Edits to an antibody Fv modelled against a Clostridium YcxB family protein

Target, a YcxB family protein from Clostridium (possibly one domain of it): MNIFYELKKDECIDFIMTKIENNDNYKKSIKKKLFKFWLKYIILTFLVSFTLSIGRGNKVKLLYIISLIFSIYYVKKGKEHFKQQTKQILYRNLQIDKDSNEKISLEIDHSNIIYNIGTMKNIYALGDIKSVFEDSDGILIEVLDNRYILIPSRAFNDSNKKKEFMEIIKLNIDRTCTMNIDEKLIQMAI

Starting Fv, numbered sequentially along each chain: VH: EVQLLESGGGLVQPGGSLRLSCAASGFTIRLFRMSWVRQAPGKGLELVSDIVTKGDGVATYYSDSVKDRFTISRDDSKNTLYLQMNSLRAEDTAVYYCTVDVKGAIAYWGQGTLVTVSS VL: DIQLTQSPSSLSASVGDRVTITCRASQSVTSGGTSYLHWYQQKPGKAPKLLIYRGSRLDSGVPSRFSGSGSGTDFTLTISSLQPEDFATYYCQHNYEYPYTFGGGTKVEIK

Here is the predicted structure of the unmutated complex.
Amino acid sequence: MNIFYELKKDECIDFIMTKIENNDNYKKSIKKKLFKFWLKYIILTFLVSFTLSIGRGNKVKLLYIISLIFSIYYVKKGKEHFKQQTKQILYRNLQIDKDSNEKISLEIDHSNIIYNIGTMKNIYALGDIKSVFEDSDGILIEVLDNRYILIPSRAFNDSNKKKEFMEIIKLNIDRTCTMNIDEKLIQMAI
Amino acid sequence: EVQLLESGGGLVQPGGSLRLSCAASGFTIRLFRMSWVRQAPGKGLELVSDIVTKGDGVATYYSDSVKDRFTISRDDSKNTLYLQMNSLRAEDTAVYYCTVDVKGAIAYWGQGTLVTVSS
Amino acid sequence: DIQLTQSPSSLSASVGDRVTITCRASQSVTSGGTSYLHWYQQKPGKAPKLLIYRGSRLDSGVPSRFSGSGSGTDFTLTISSLQPEDFATYYCQHNYEYPYTFGGGTKVEIK
Repeated sequence: MNIFYELKKDECIDFIMTKIENNDNYKKSIKKKLFKFWLKYIILTFLVSFTLSIGRGNKVKLLYIISLIFSIYYVKKGKEHFKQQTKQILYRNLQIDKDSNEKISLEIDHSNIIYNIGTMKNIYALGDIKSVFEDSDGILIEVLDNRYILIPSRAFNDSNKKKEFMEIIKLNIDRTCTMNIDEKLIQMAI
Repeated sequence: EVQLLESGGGLVQPGGSLRLSCAASGFTIRLFRMSWVRQAPGKGLELVSDIVTKGDGVATYYSDSVKDRFTISRDDSKNTLYLQMNSLRAEDTAVYYCTVDVKGAIAYWGQGTLVTVSS
Repeated sequence: DIQLTQSPSSLSASVGDRVTITCRASQSVTSGGTSYLHWYQQKPGKAPKLLIYRGSRLDSGVPSRFSGSGSGTDFTLTISSLQPEDFATYYCQHNYEYPYTFGGGTKVEIK
């Protein structure tokens, strides 16, 4: 079976991020970090405003109001900050193609995935797959430890071809292979 | 569940012909390496022939003992593997197993069908 | 052609014994860290059953008392504590290059 597609920049990492962001343990961890971030900025904003306001009557009230507005602004930015921090952690620890505007040619047969990107040819044994995740958006495969490839659903001509692909995978994976988003990814992101 | 069911074995005279069938279920045979493996009574195992998809067609292999006499084929619409055996000899007497490769090894075997070549 | 030589050709053992079966290839069947050597169990009147693939990996449903080791030309199947259901003939097989061949088999019998 031959599959031809092209990935957008960061599409694989963004796919992983959307699945991590829906995890309850990750959500709980981020809420805790956001609260600490919010508290830190609130305290710093009041300290700066208090220090600047010593000896400065009615202008001080305006500075407090301005400082409070900035603290709210920085709290709202905190969620995006921790999302970018998570992406950087994943980039650092995972072997994922970062600048893939190259056309991808993927062939799957009875024993291997043959993955061609640009001029590079990579052959991964189906029995060596560490984890597989499939949903309506695509298929994410850990072909080696911490090496992930994404096949978006748009890469399949029809749903039957995607089903056939998953049939080959399911029959060939080792007994130790994980069929869900690997808990390792969640722990790495926390 | 993967299942392989062989049929078409029996008694045949030397020089005769026989066609074995292997009905597969639980998977799509087009996607996999399918093989015929035989075992003569009280003897070991021998790969007879295999077939894989290559491009828009197939690639086949035959052992030297059966080359030019046996033909492996498949019908993807019926999900069935075939072995056409011509010019049969006494040494072709064996149980013939239909097999499929999974995980890079022969993971599924049919129950076998006995072919006896005797006058 | 790659020949596989199994040793011993037969053995007698008691329940609970540790059994070791060797398979030696006439040339290496290992490339890129992957061994193209597999182990099968066959009971009388039954089809073979895959036990170990790629030298050391257990097939689904195979008890942990079975293990495979080795690389290159020398491979070993070990049964750590023989059970009554393990009395069978064991075959190694390679698919490194055509022709794919089987070992001569090792019959494990009750002592």

All structures and binding effects described here are computed predictions, and none has been measured.

Design 1. VH F27M and VL Y53R are made together in the starting Fv, which serves as the parent. VH F27, in CDR-H1, grazes target E167 and L171, while the framework residue VL Y53 forms a hydrogen bond with target D174. It would seem that the pair leaves predicted affinity much lower. The variant has no reliable placement on the target. Both edits remove an aromatic ring, but this design cannot apportion the loss between them.

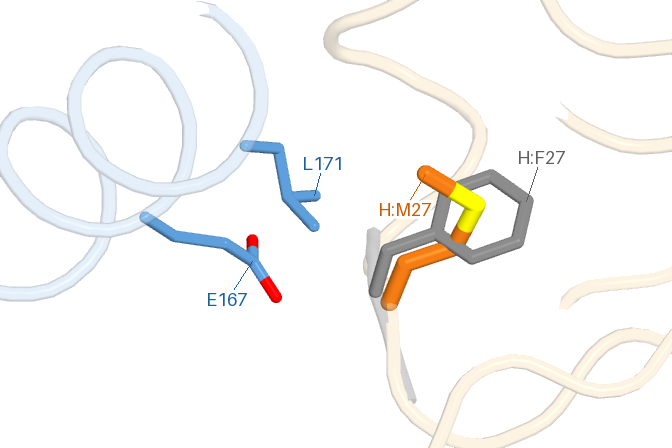
VH F27M, laid onto the parent's pose near target E167 and L171, with the old side chain gray, the new one orange and target residues blue. Throughout, dashed lines are the polar contacts of just the one model drawn; the description keeps to bonds found in a majority of the models.

Design 2. VH L31T changes a CDR-H1 leucine that rests against E164 and I168 on a target helix. The edit greatly weakens predicted binding, and no dependable pose emerges. Threonine is shorter and more polar, so it probably cannot cover I168 and the aliphatic part of E164 as leucine does.

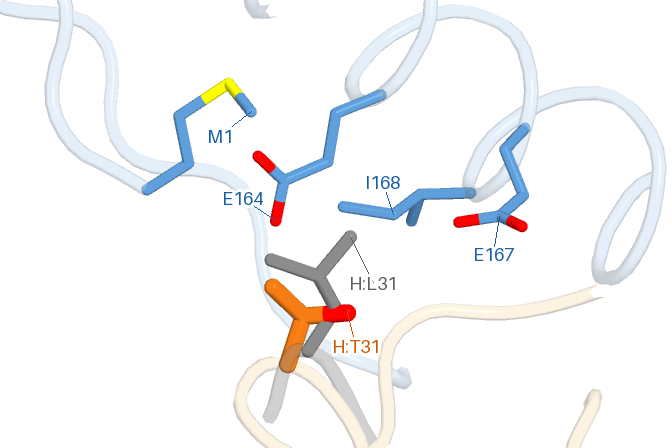
VH L31T with target M1, E164, E167 and I168.

Design 3. VH F32L alters the next residue in the loop, whose ring lies against target I168 and L171. For this variant, computed affinity falls relative to the parent, and the complex is not modelled with confidence. Leucine remains hydrophobic, which suggests that this nonpolar patch also needs the size or flat face of the ring.

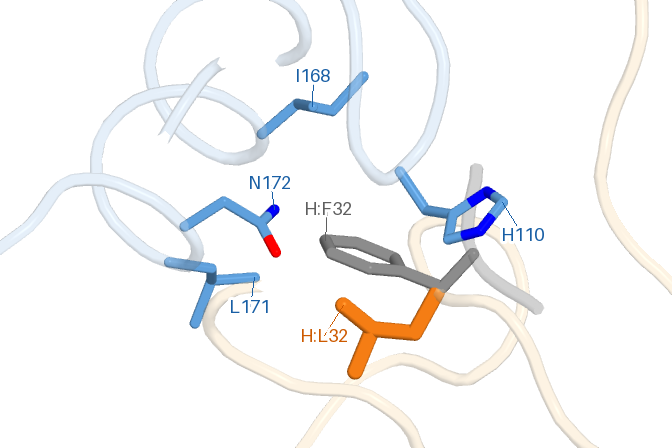
VH F32L with target H110, I168, L171 and N172.

Design 4. VH F27R places a positive charge at the position that brushes target E167 and L171. The edit appears to leave predicted affinity far lower, with no credible binding pose. The light contacts of F27 do not explain so large a loss. Its ring may instead support the shape of CDR-H1, a common role at this position in antibodies.

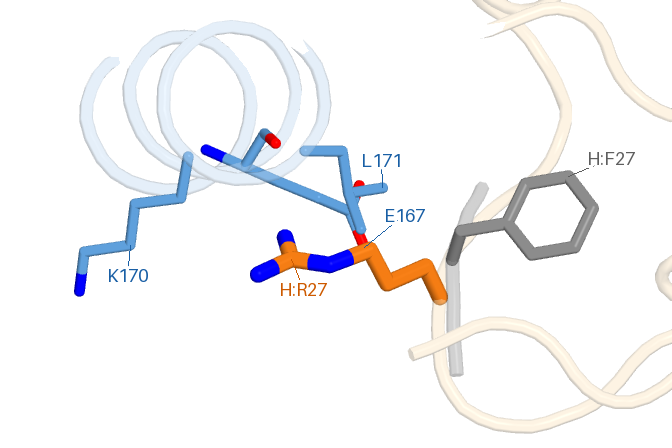
VH F27R, laid onto the parent's pose, with target E167, K170 and L171.

Design 5. VH L31Q substitutes an amide for the leucine lying on target E164 and I168. This sharply weakens modelled binding and leaves the position of the Fv uncertain. Glutamine has ample reach, so together with L31T the result points to a need for nonpolar surface next to I168.

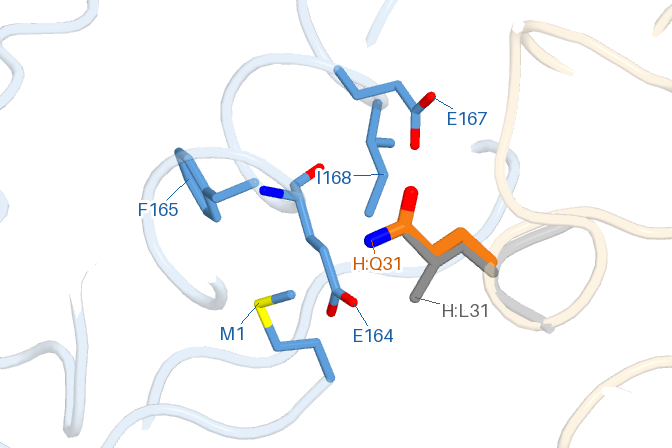
VH L31Q, laid onto the parent's pose, with target M1, E164, F165, E167 and I168.

Design 6. VH T28V replaces a CDR-H1 threonine that forms hydrogen bonds with target E167 through both backbone and side chain. Predicted affinity falls relative to the parent, and no trustworthy pose is obtained. Valine has nearly the same shape but a methyl in place of the hydroxyl, so the missing side-chain hydrogen bond is the likely cause.

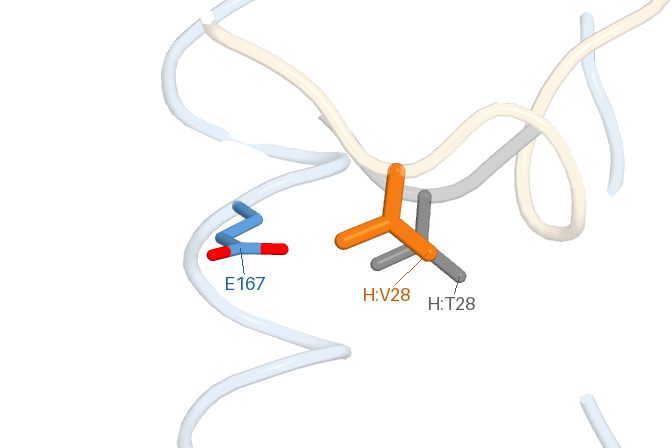
VH T28V with target E167.

Design 7. VH F32Y adds a hydroxyl to the ring that contacts target I168 and L171. It would seem that this leaves computed affinity much lower, and the variant finds no well-defined pose. The hydroxyl may be crowded, or buried without a partner. With leucine also disfavored, the site appears to want a ring that is wholly nonpolar.

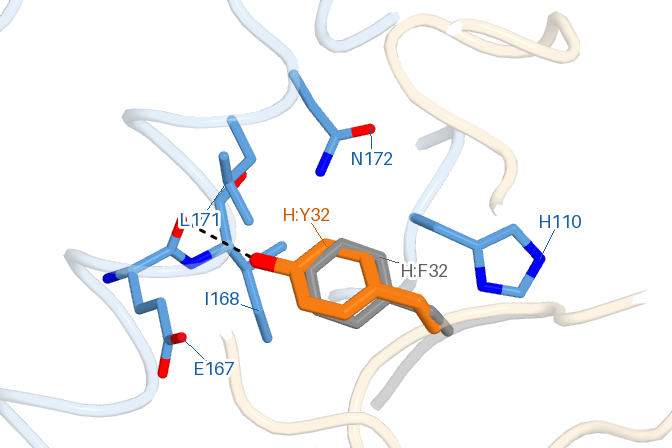
VH F32Y with target H110, E167, I168, L171 and N172.

Design 8. VL Y53R is now made alone, replacing the tyrosine that bonds to D174 in a target loop. It greatly weakens predicted binding, and the Fv cannot be placed reliably. Although arginine could in principle pair with aspartate, it may lack the positioning that the rigid ring provides. This edit could suffice to explain design 1, so the effect of VH F27M remains unknown.

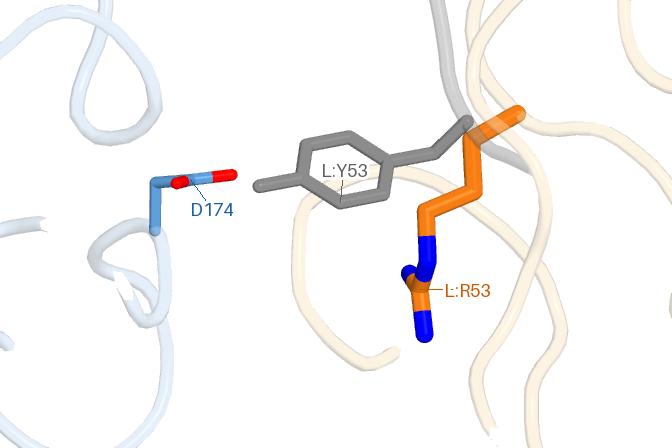
VL Y53R with target D174.

Design 9. VL D59S removes a CDR-L2 carboxylate that makes only glancing contact with target R175. For this variant, modelled affinity falls steeply, and no convincing pose results. The contact alone hardly accounts for this, although the aspartate may attract R175 at a distance or stabilize its own loop.

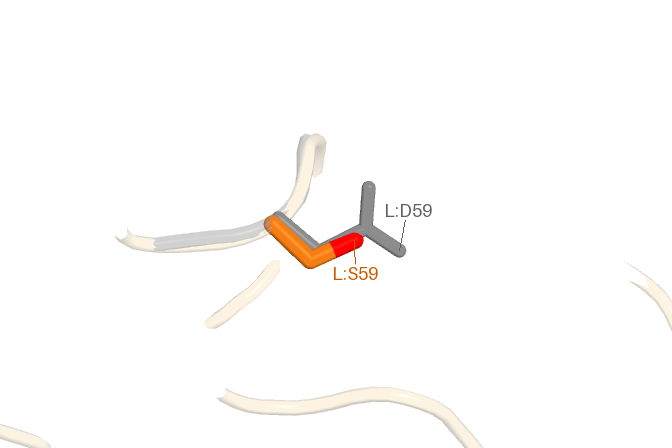
VL D59S, laid onto the parent's pose, with no target residue near enough to be drawn.

Design 10. VH V102I lengthens a CDR-H3 side chain that sits against target L171 and N172. The edit appears to leave predicted affinity higher, and this design becomes the parent. Isoleucine keeps both contacts. Elsewhere, VH L31 gains contact with target E167, while VH V2 loses contact with target L171. The extra carbon probably fills the space at this end of the helix better, with a small adjustment of the interface.

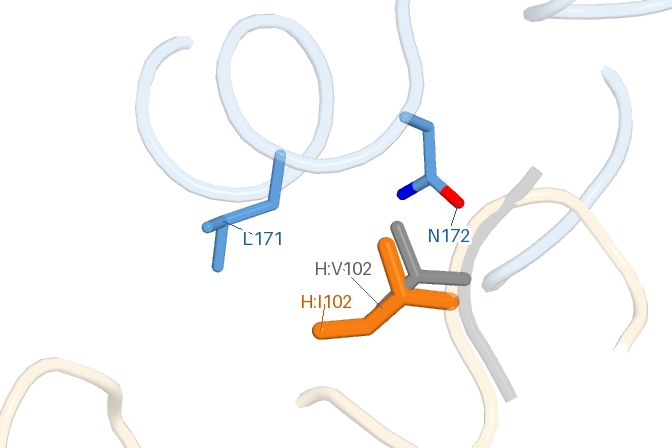
VH V102I with target L171 and N172.

Design 11. VH R30Y exchanges the CDR-H1 arginine that forms a salt bridge with target E164. The edit has essentially no effect on predicted binding and is not carried forward. Tyrosine lies against E164 and makes a hydrogen bond to it, which plausibly compensates for the lost charge pair.

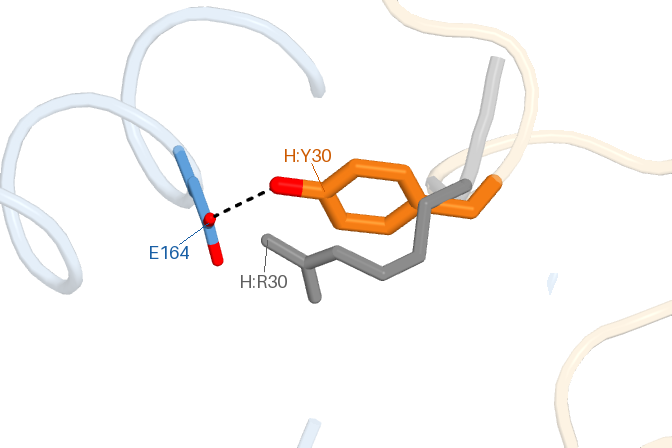
VH R30Y with target E164.

Design 12. VH L31H is combined with VH K103Y. In the parent, L31 touches target E164, E167 and I168, while K103 in CDR-H3 rests on target N172 and bonds to it through the backbone. For the double variant, computed affinity falls far below that of the parent, with no secure pose. Histidine would fit the pattern of polar residues faring poorly at VH 31, but the tyrosine could also contribute, and neither edit is isolated.

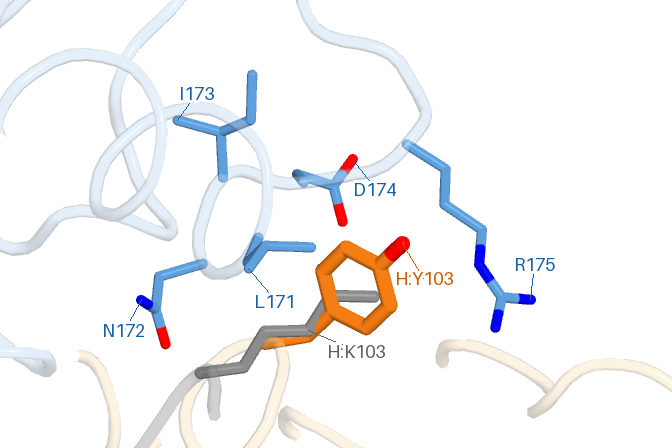
VH K103Y with target L171, N172, I173, D174 and R175.

Design 13. VH R33L replaces a CDR-H1 arginine that leans on H110 in a target loop without forming a salt bridge. It would seem that this leaves predicted affinity higher, and the edit joins V102I in the new parent. Leucine retains the contact, and VH V52 in CDR-H2 now reaches H110 as well. A compact, uncharged side chain probably lets the histidine settle against the Fv without the cost of partly burying a positive charge.

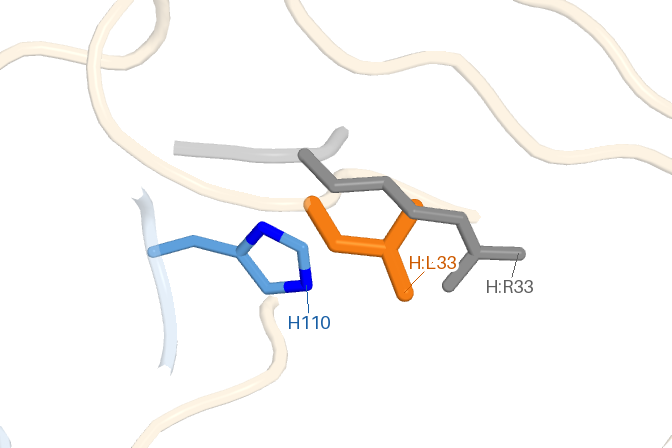
VH R33L with target H110.

Design 14. VH D101E and VH I106L change two CDR-H3 residues, neither of which has a persistent target contact in the parent. Together they improve predicted binding, and both are kept. E101 now touches target H110 and forms a hydrogen bond with it, whereas L106 still makes no stable contact. The longer reach of glutamate is a plausible explanation, but an indirect effect of L106 on the loop cannot be excluded.

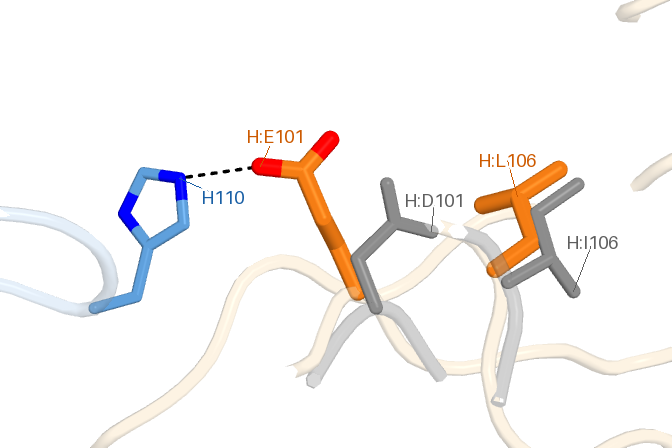
VH D101E and VH I106L with target H110.

The best design overall is design 14, which carries VH R33L, D101E, V102I and I106L. It is predicted to bind far better than the starting Fv, with moderate confidence in the modelled interface.

Final Fv: VH: EVQLLESGGGLVQPGGSLRLSCAASGFTIRLFLMSWVRQAPGKGLELVSDIVTKGDGVATYYSDSVKDRFTISRDDSKNTLYLQMNSLRAEDTAVYYCTVEIKGALAYWGQGTLVTVSS VL: DIQLTQSPSSLSASVGDRVTITCRASQSVTSGGTSYLHWYQQKPGKAPKLLIYRGSRLDSGVPSRFSGSGSGTDFTLTISSLQPEDFATYYCQHNYEYPYTFGGGTKVEIK

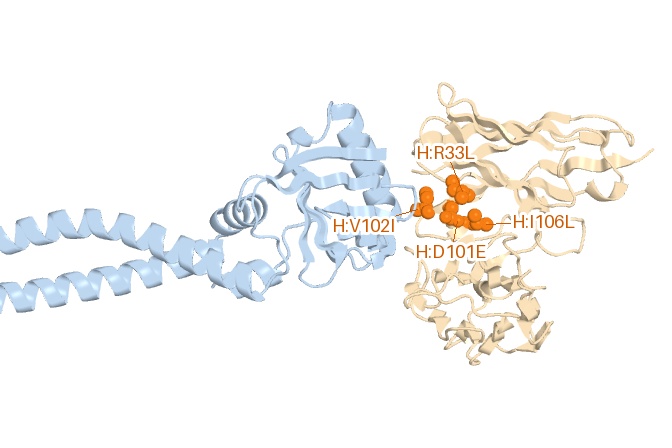
The whole final complex, with the target pale blue, the Fv pale orange and side chains that differ from the start shown as orange spheres.

Along the target helix from E164 to N172, the predictions favor closely fitted nonpolar side chains: leucine at VH 31, phenylalanine at VH 32 and isoleucine at VH 102, which together cover I168 and L171. The acidic residues of this helix take hydrogen-bond donors, with VH T28 for E167 and either arginine or tyrosine at VH 30 for E164. The backbone of VH K103 bonds to N172. Around target H110, the favored arrangement is nonpolar contact from VH L33 and V52 with a hydrogen bond from VH E101, whose benefit is seen only alongside I106L.

On the light chain, VL Y53 bonds to target D174, and VL L58 rests against target R175. VL R54 and R57 form salt bridges with target D128, and R57 also bonds to the backbone of G127, although neither arginine is varied here.

The predictions disfavor polar residues at VH 31, a smaller or hydroxylated side chain at VH 32, loss of the hydroxyl at VH 28, and arginine at VL 53 merely because an acid lies nearby. They also favor retaining VH F27 and VL D59, which appear to matter more than their faint target contacts suggest.